# A minibinder against transcription elongation factor GreA

Target, GreA from Nocardioidaceae: MSEQTSAAVWLTQAKFDELKAELEELRGPTRSMIVKRVSDARDEGDLKENAGYHAARDELGKIDGRIQQLSEMLERAQVGETPADDGVVEPGMKVTVNLVGLDFEETFLFGAREMAGDDIKVYSPQSPLGQAIDGAKRGDTVTYTLPNGKEQQAEIVDAVPYSG

Starting binder: SRREAIREVFYAQSYVGEENVSKETLRELIRTLRGLLREWPDDEFLREVIEALIRYFEEKLNQ

The site on GreA includes a largely hydrophobic patch around L99, L102 and F104, a more polar stretch around R113, Y123 and S124, and a loop carrying P147. The 63-residue binder meets it with helix 1, the following loop and helix 3. Below, residues numbered up to 63 are the binder's, and higher numbers are the target's.

None of these binders has been made or assayed; all structures and outcomes are computed. Each mutant is built on, and compared with, the working design, meaning the best so far.

## The helices and the loop after helix 1

F10I replaces a helix 1 ring that rests against the target's L99, L102, Y144 and L146. Per the predictions, the substitution appears to be neutral, and it is not kept. Isoleucine touches L99 and Y123, while binder Q13 gains a hydrogen bond to the backbone of T145, which may offset the lost packing.

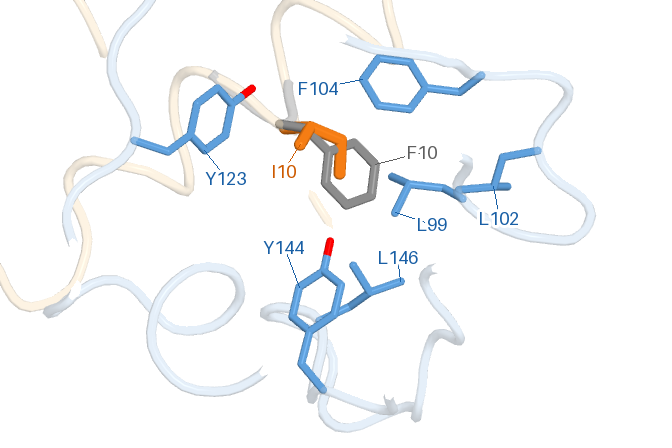
F10I, with the old side chain in gray, the new one in orange, and target residues including L99, Y123 and Y144 in blue. In every panel, a dashed line is a polar contact in that particular model; only those that persist from model to model count as bonds in the text.

G17L and E48L come together, replacing a loop glycine that grazes target Q126 and a helix 3 glutamate that forms a salt bridge with K150. With both, the modelled interaction is undisturbed, and neither is carried forward. L17 reaches P128 and binder A52 meets N148, but L48 gives up the salt bridge and E18 loses its hydrogen bond to S124. The gains and losses may cancel.

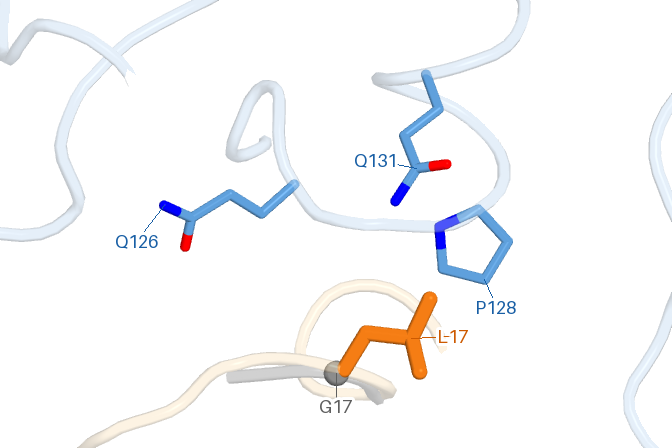
G17L beside target Q126, P128 and Q131.

I50S changes a helix 3 residue with no lasting contact with GreA. The predicted interface is plausibly as stable as before, so I50 stays. Serine does not engage the target either, and binder Y11 loses its hydrogen bond to R113 at no evident cost.

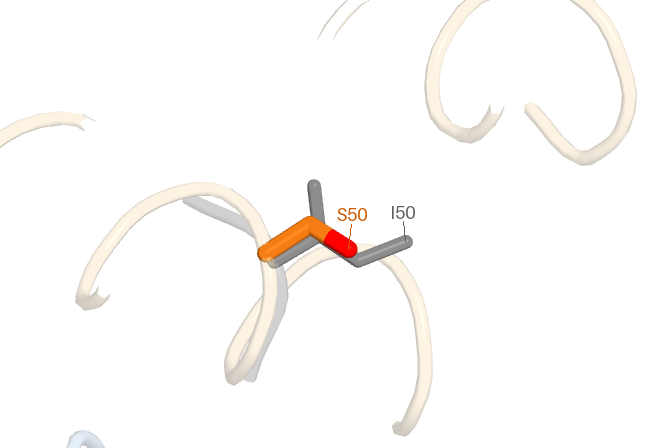
I50S, with no target residue near enough to draw.

V16T puts a hydroxyl into a loop side chain that leans on target P128. Per the calculation, it appears to be neutral and is set aside. Threonine only brushes P128, but binder Q13 now contacts that proline and hydrogen bonds to the T145 backbone, perhaps compensating.

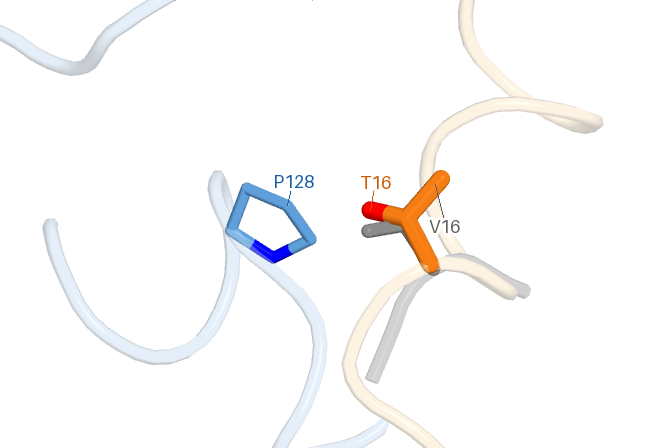
V16T beside target P128.

Y11M replaces a helix 1 tyrosine that hydrogen bonds to target R113 and lies against K121 and Y123. Due to this substitution, the predicted interaction is reinforced, and the mutant becomes the working design. Methionine keeps the K121 and Y123 contacts without the hydrogen bond. Its neighbour F10 shifts away from L102, Y144 and L146 toward V97, F104 and E106, so a slimmer, flexible side chain at position 11 may let that ring settle better against the target's strands.

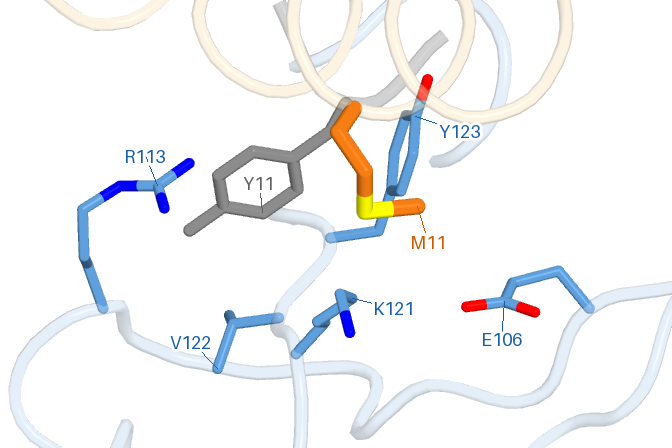
Y11M with target residues including R113, K121 and Y123.

G17N adds an amide side chain where glycine only skims target Q126. The computed interface afterward is plausibly as stable as before, and G17 stays. Asparagine rests on Q126 and hydrogen bonds to its backbone, a gain possibly balanced by the cost of taking polar groups out of water.

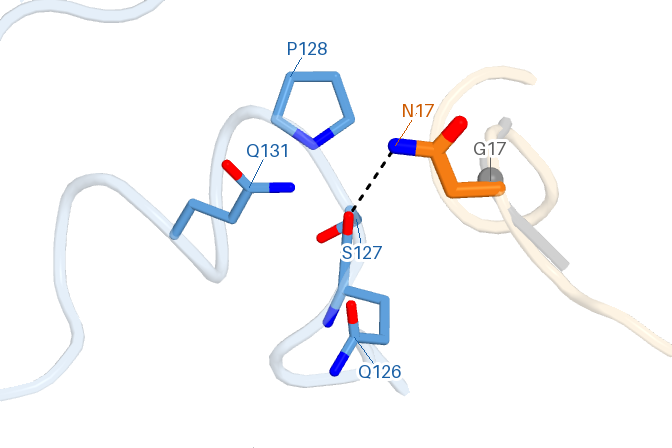
G17N with target Q126, S127, P128 and Q131.

I50S is now made alongside M11, with the isoleucine still lacking any steady hold on GreA. Per the predictions, it appears to boost binding, and it joins the working design. S50 also stays clear of the target, and binder F45 loses its contact with L146. The contacts do not explain the gain, though the two I50S results suggest that its effect depends on the rest of the binder.

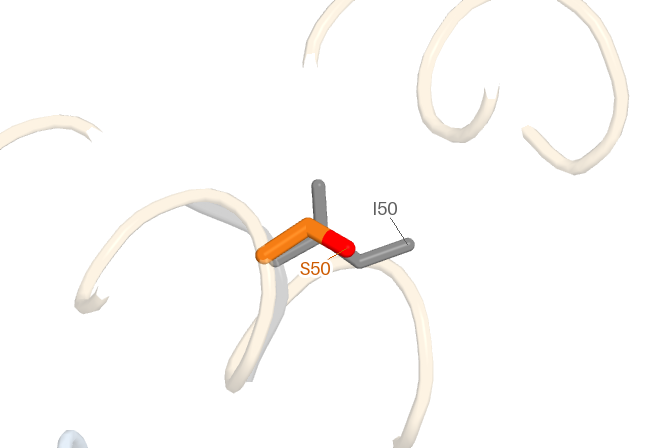
I50S, with no target residue within drawing range.

## Around R113 and the P147 loop

Y15F and E48Y alter a helix 1 tyrosine lying against target R113 and the glutamate that here hydrogen bonds to N148 and pairs with K150. Due to the pair, the modelled interaction is undermined, and both are dropped. F15 still meets R113, while Y48 trades the polar bonds for packing against L146 and K150. Binder Q13 moves from P147 to Y144 and L146, and V49 leaves P147 as V16 reaches it. This rearrangement may be the cost, but neither substitution is tested alone.

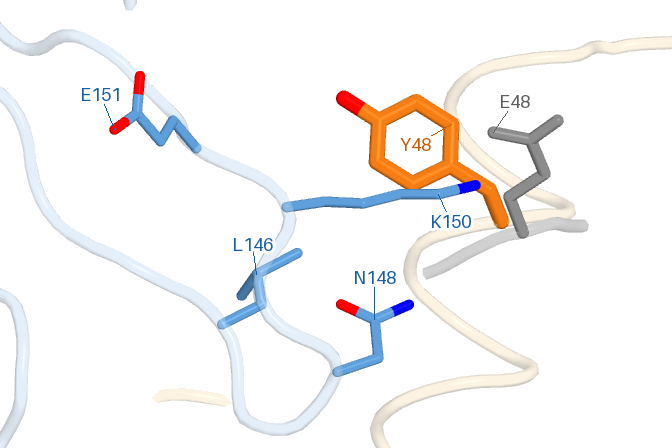
E48Y with target L146, N148, K150 and E151.

L53V shortens a helix 3 leucine that touches target P147. The predicted interface is plausibly less stable, so leucine stays. Valine falls short of the target, binder Q13 and V49 also lose P147, and E48 loses its bond to N148. Leucine's reach seems to help seat this whole target loop.

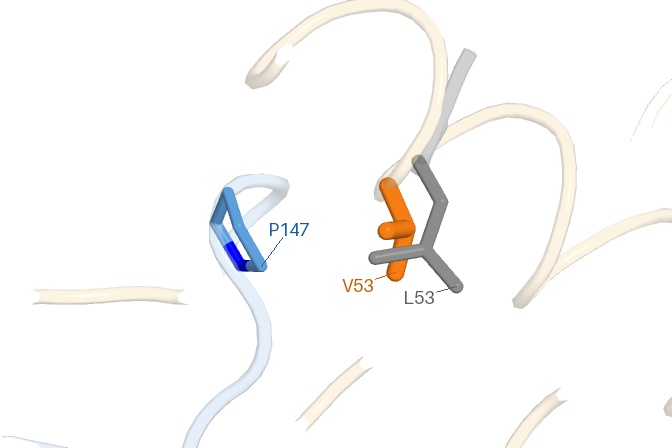
L53V beside target P147.

E18Q removes the charge from a loop glutamate that forms a salt bridge with target R113 and touches S124. Per the calculation, it appears to compromise binding and is rejected. Glutamine hydrogen bonds to both residues, but neutral bonds apparently cannot replace the attraction between opposite charges.

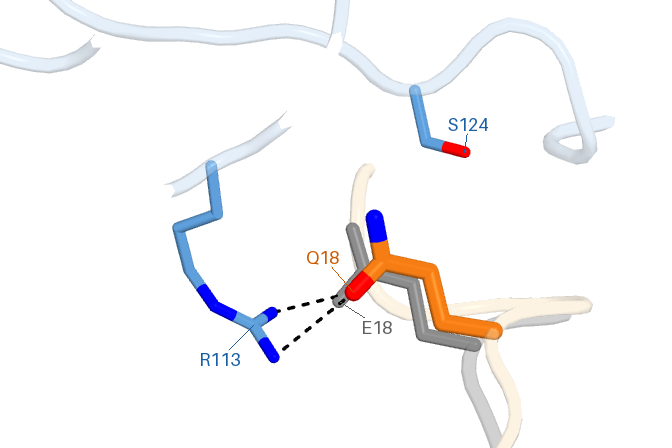
E18Q with target R113 and S124.

Y15Q takes away the ring that lies against target R113. Due to this substitution, the predicted interaction is severely undermined, and Y15 is retained. Glutamine finds no stable partner, and the binder also loses a hydrogen bond from S14 to R113, the E18 contact with S124 and the E48 bond to N148. Since tyrosine and phenylalanine both maintain contact with R113, a flat ring probably helps hold the arginine for its polar partners.

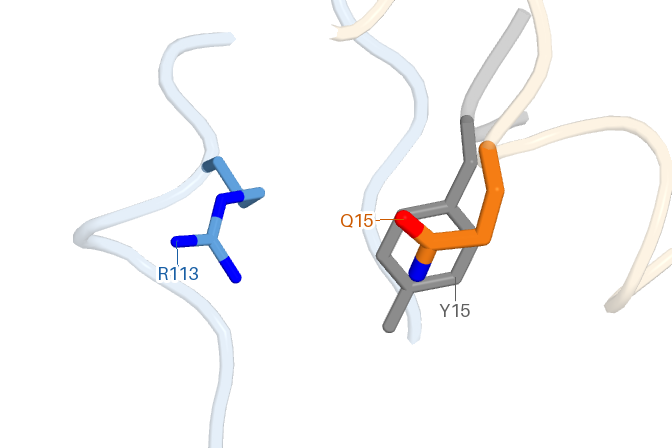
Y15Q beside target R113.

I6V and E18Q together trim a helix 1 isoleucine resting on target F104 and neutralize the glutamate paired with R113. The modelled interface is plausibly much less stable, and the mutant is discarded. V6 still touches F104, but Q18 bonds only to S124, while E48 loses its bond to N148 and V49 leaves P147. The drop exceeds that of E18Q alone, suggesting that the smaller residue at position 6 adds to the damage.

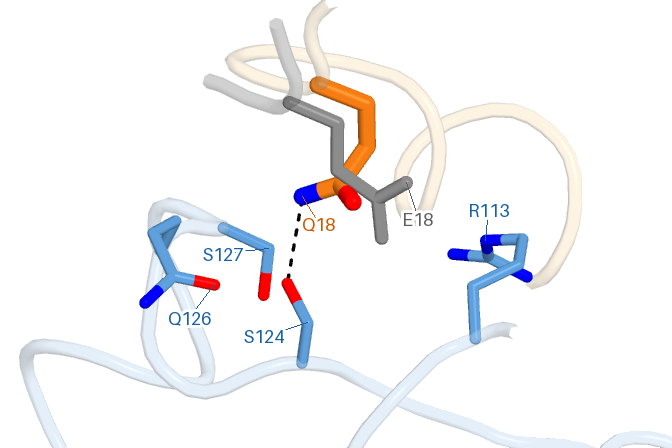
E18Q with target R113, S124, Q126 and S127.

A52E puts a long, charged side chain where a helix 3 alanine sits against target P147 and N148. Per the predictions, it appears to compromise binding, so alanine stays. E52 retains only N148, binder Q13 and V49 slip off P147, and E48 loses its bond to N148. Q13 and V16 find other contacts, but the spot seems better suited to a small, nonpolar residue.

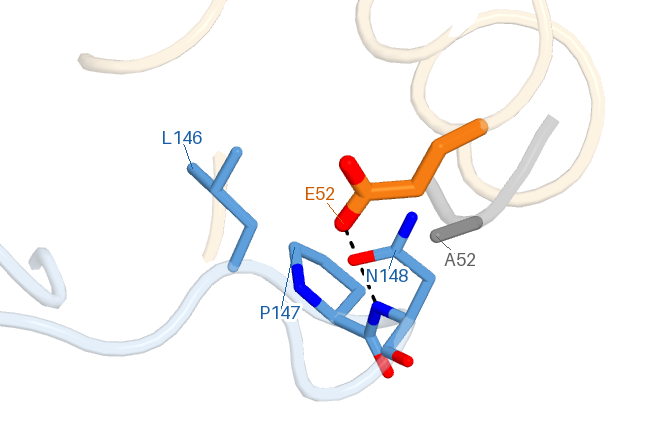
A52E with target L146, P147 and N148.

## The hydrophobic patch and the binder's loop

F45L replaces a helix 3 ring in contact with target L102. Due to the substitution, the computed interaction is undermined, and F45 is kept. Leucine still touches L102, yet E18 loses S124 and E48 loses its bond to N148. The local contact does not explain the decline; the larger ring may help set the binder's position.

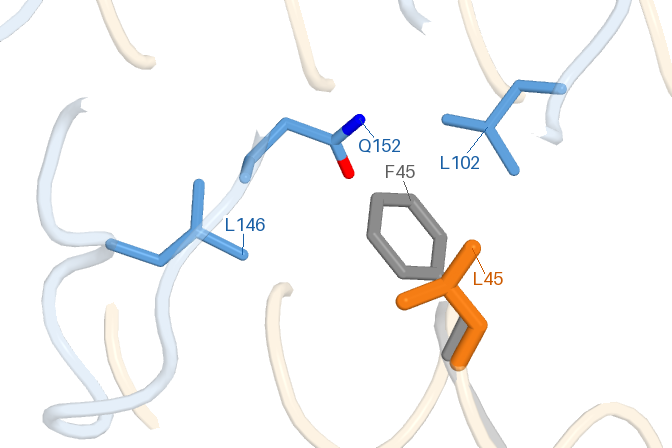
F45L with target L102, L146 and Q152.

E18R reverses the charge of the glutamate that pairs with target R113 and touches S124. The predicted interface is plausibly far less stable, and the substitution is rejected. R18 brings a positive charge close to R113, which loses both its hydrogen bond with the S14 backbone and its contact with Y15. Repulsion is the likely cause, consistent with the milder penalty for neutral glutamine alone.

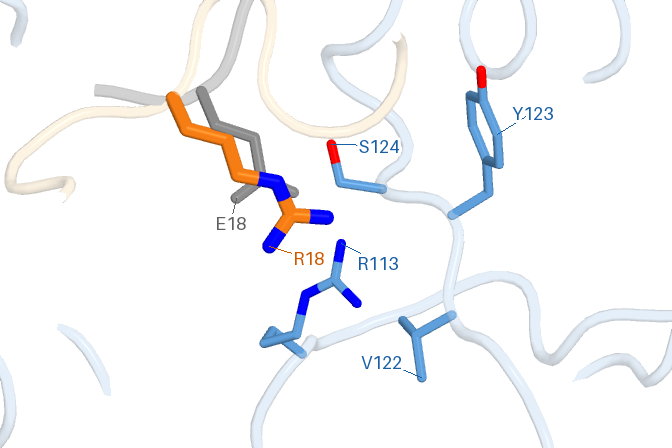
E18R with target R113, V122, Y123 and S124.

F10M replaces a ring that now nestles among target V97, L99, F104, E106, F108, Y123 and L129. Per the calculation, it appears to compromise binding, so F10 stays. Methionine holds only L99 and Y123, and E18 loses S124. Isoleucine makes the same contacts without penalty in the starting design, so the ring probably matters more once it occupies the position it takes alongside M11.

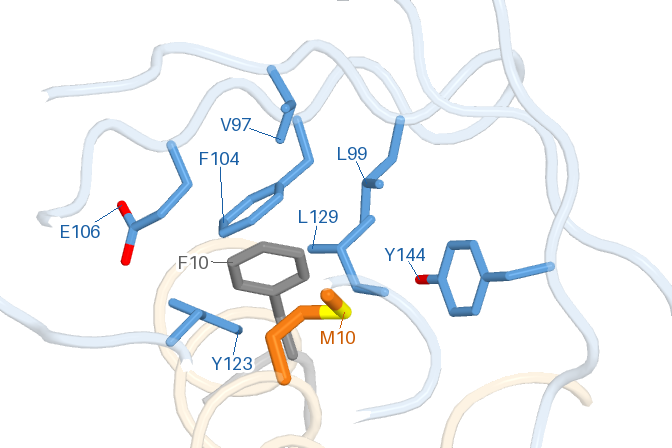
F10M with target residues including V97, L99, F104 and Y123.

V16I and G17N enlarge adjacent loop residues, the valine on target P128 and the glycine just reaching Q126. Due to the pair, the predicted interaction is reinforced, and both enter the working design. I16 keeps P128, while N17 lies against Q126 and hydrogen bonds to its backbone; E18 no longer packs against S124. G17N alone is neutral in an earlier background and V16I is never tried alone, so the gain could reflect fuller coverage of the proline, the backbone bond, or both.

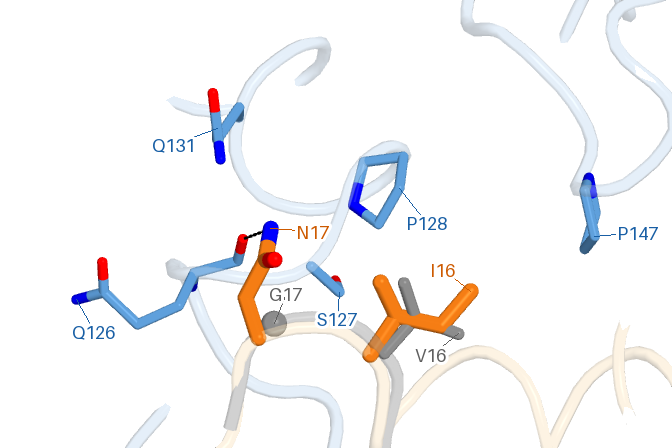
V16I and G17N with target residues including Q126, S127 and P128.

R7L replaces a helix 1 arginine that lies along target F104 and forms a salt bridge with E106. The modelled interface is plausibly as stable as before, and R7 remains. Leucine contacts F104, E106 and K121. Binder R3 leaves D103 to pair with E106 and hydrogen bond to the E105 backbone, which may cover for the missing arginine.

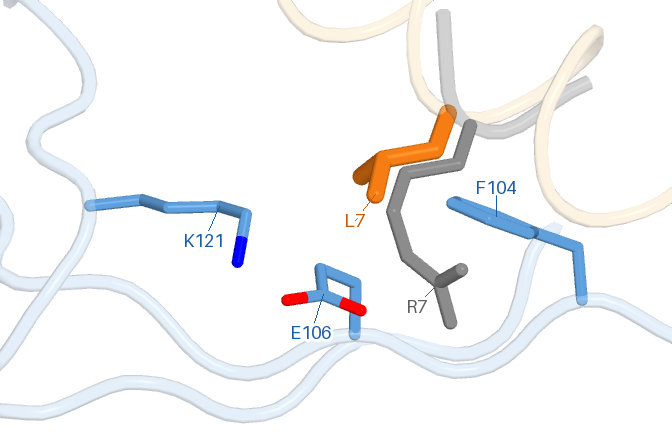
R7L with target F104, E106 and K121.

## The whole interface

The best design overall carries Y11M, V16I, G17N and I50S. It is predicted to bind far better than the starting binder, and its interface is modelled with confidence.

Final binder: SRREAIREVFMAQSYINEENVSKETLRELIRTLRGLLREWPDDEFLREVSEALIRYFEEKLNQ

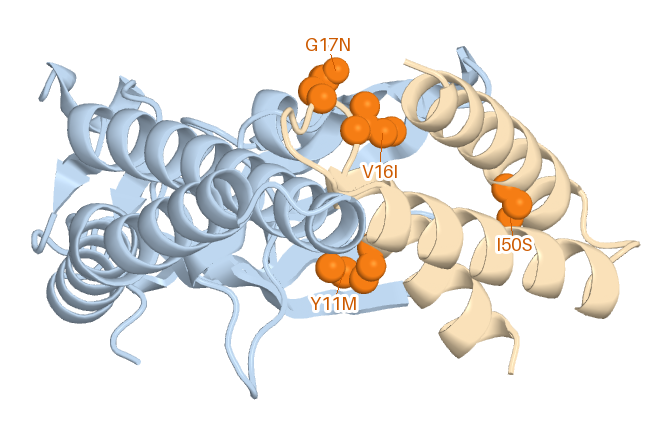
The final complex, with GreA in pale blue, the binder in pale orange, and the side chains that differ from the start as orange spheres.

On helix 1, the predictions favor phenylalanine at position 10, in the pocket lined by target V97, L99, F104 and Y123, with methionine rather than tyrosine at 11. Isoleucine at 6 looks safer than valine against F104, while position 7 accepts arginine or leucine.

Around target R113, they favor an aromatic ring at 15 and a negative charge at 18, accompanied by hydrogen bonds from S14. Glutamine at 15 and arginine at 18 carry the largest predicted penalties of any single substitutions, and even a neutral amide at 18 is costly. Nearby, I16 and N17 are favored as a pair against P128 and Q126.

On helix 3, the predictions favor a small alanine at 52 and a full-length leucine at 53 against target P147, with phenylalanine at 45 beside L102. Glutamate at 52 and smaller side chains at 45 or 53 are best avoided. E48 supplies polar bonds to N148 and K150, though its own contribution is never isolated. Serine is favored at 50, outside the interface, but only once M11 is present.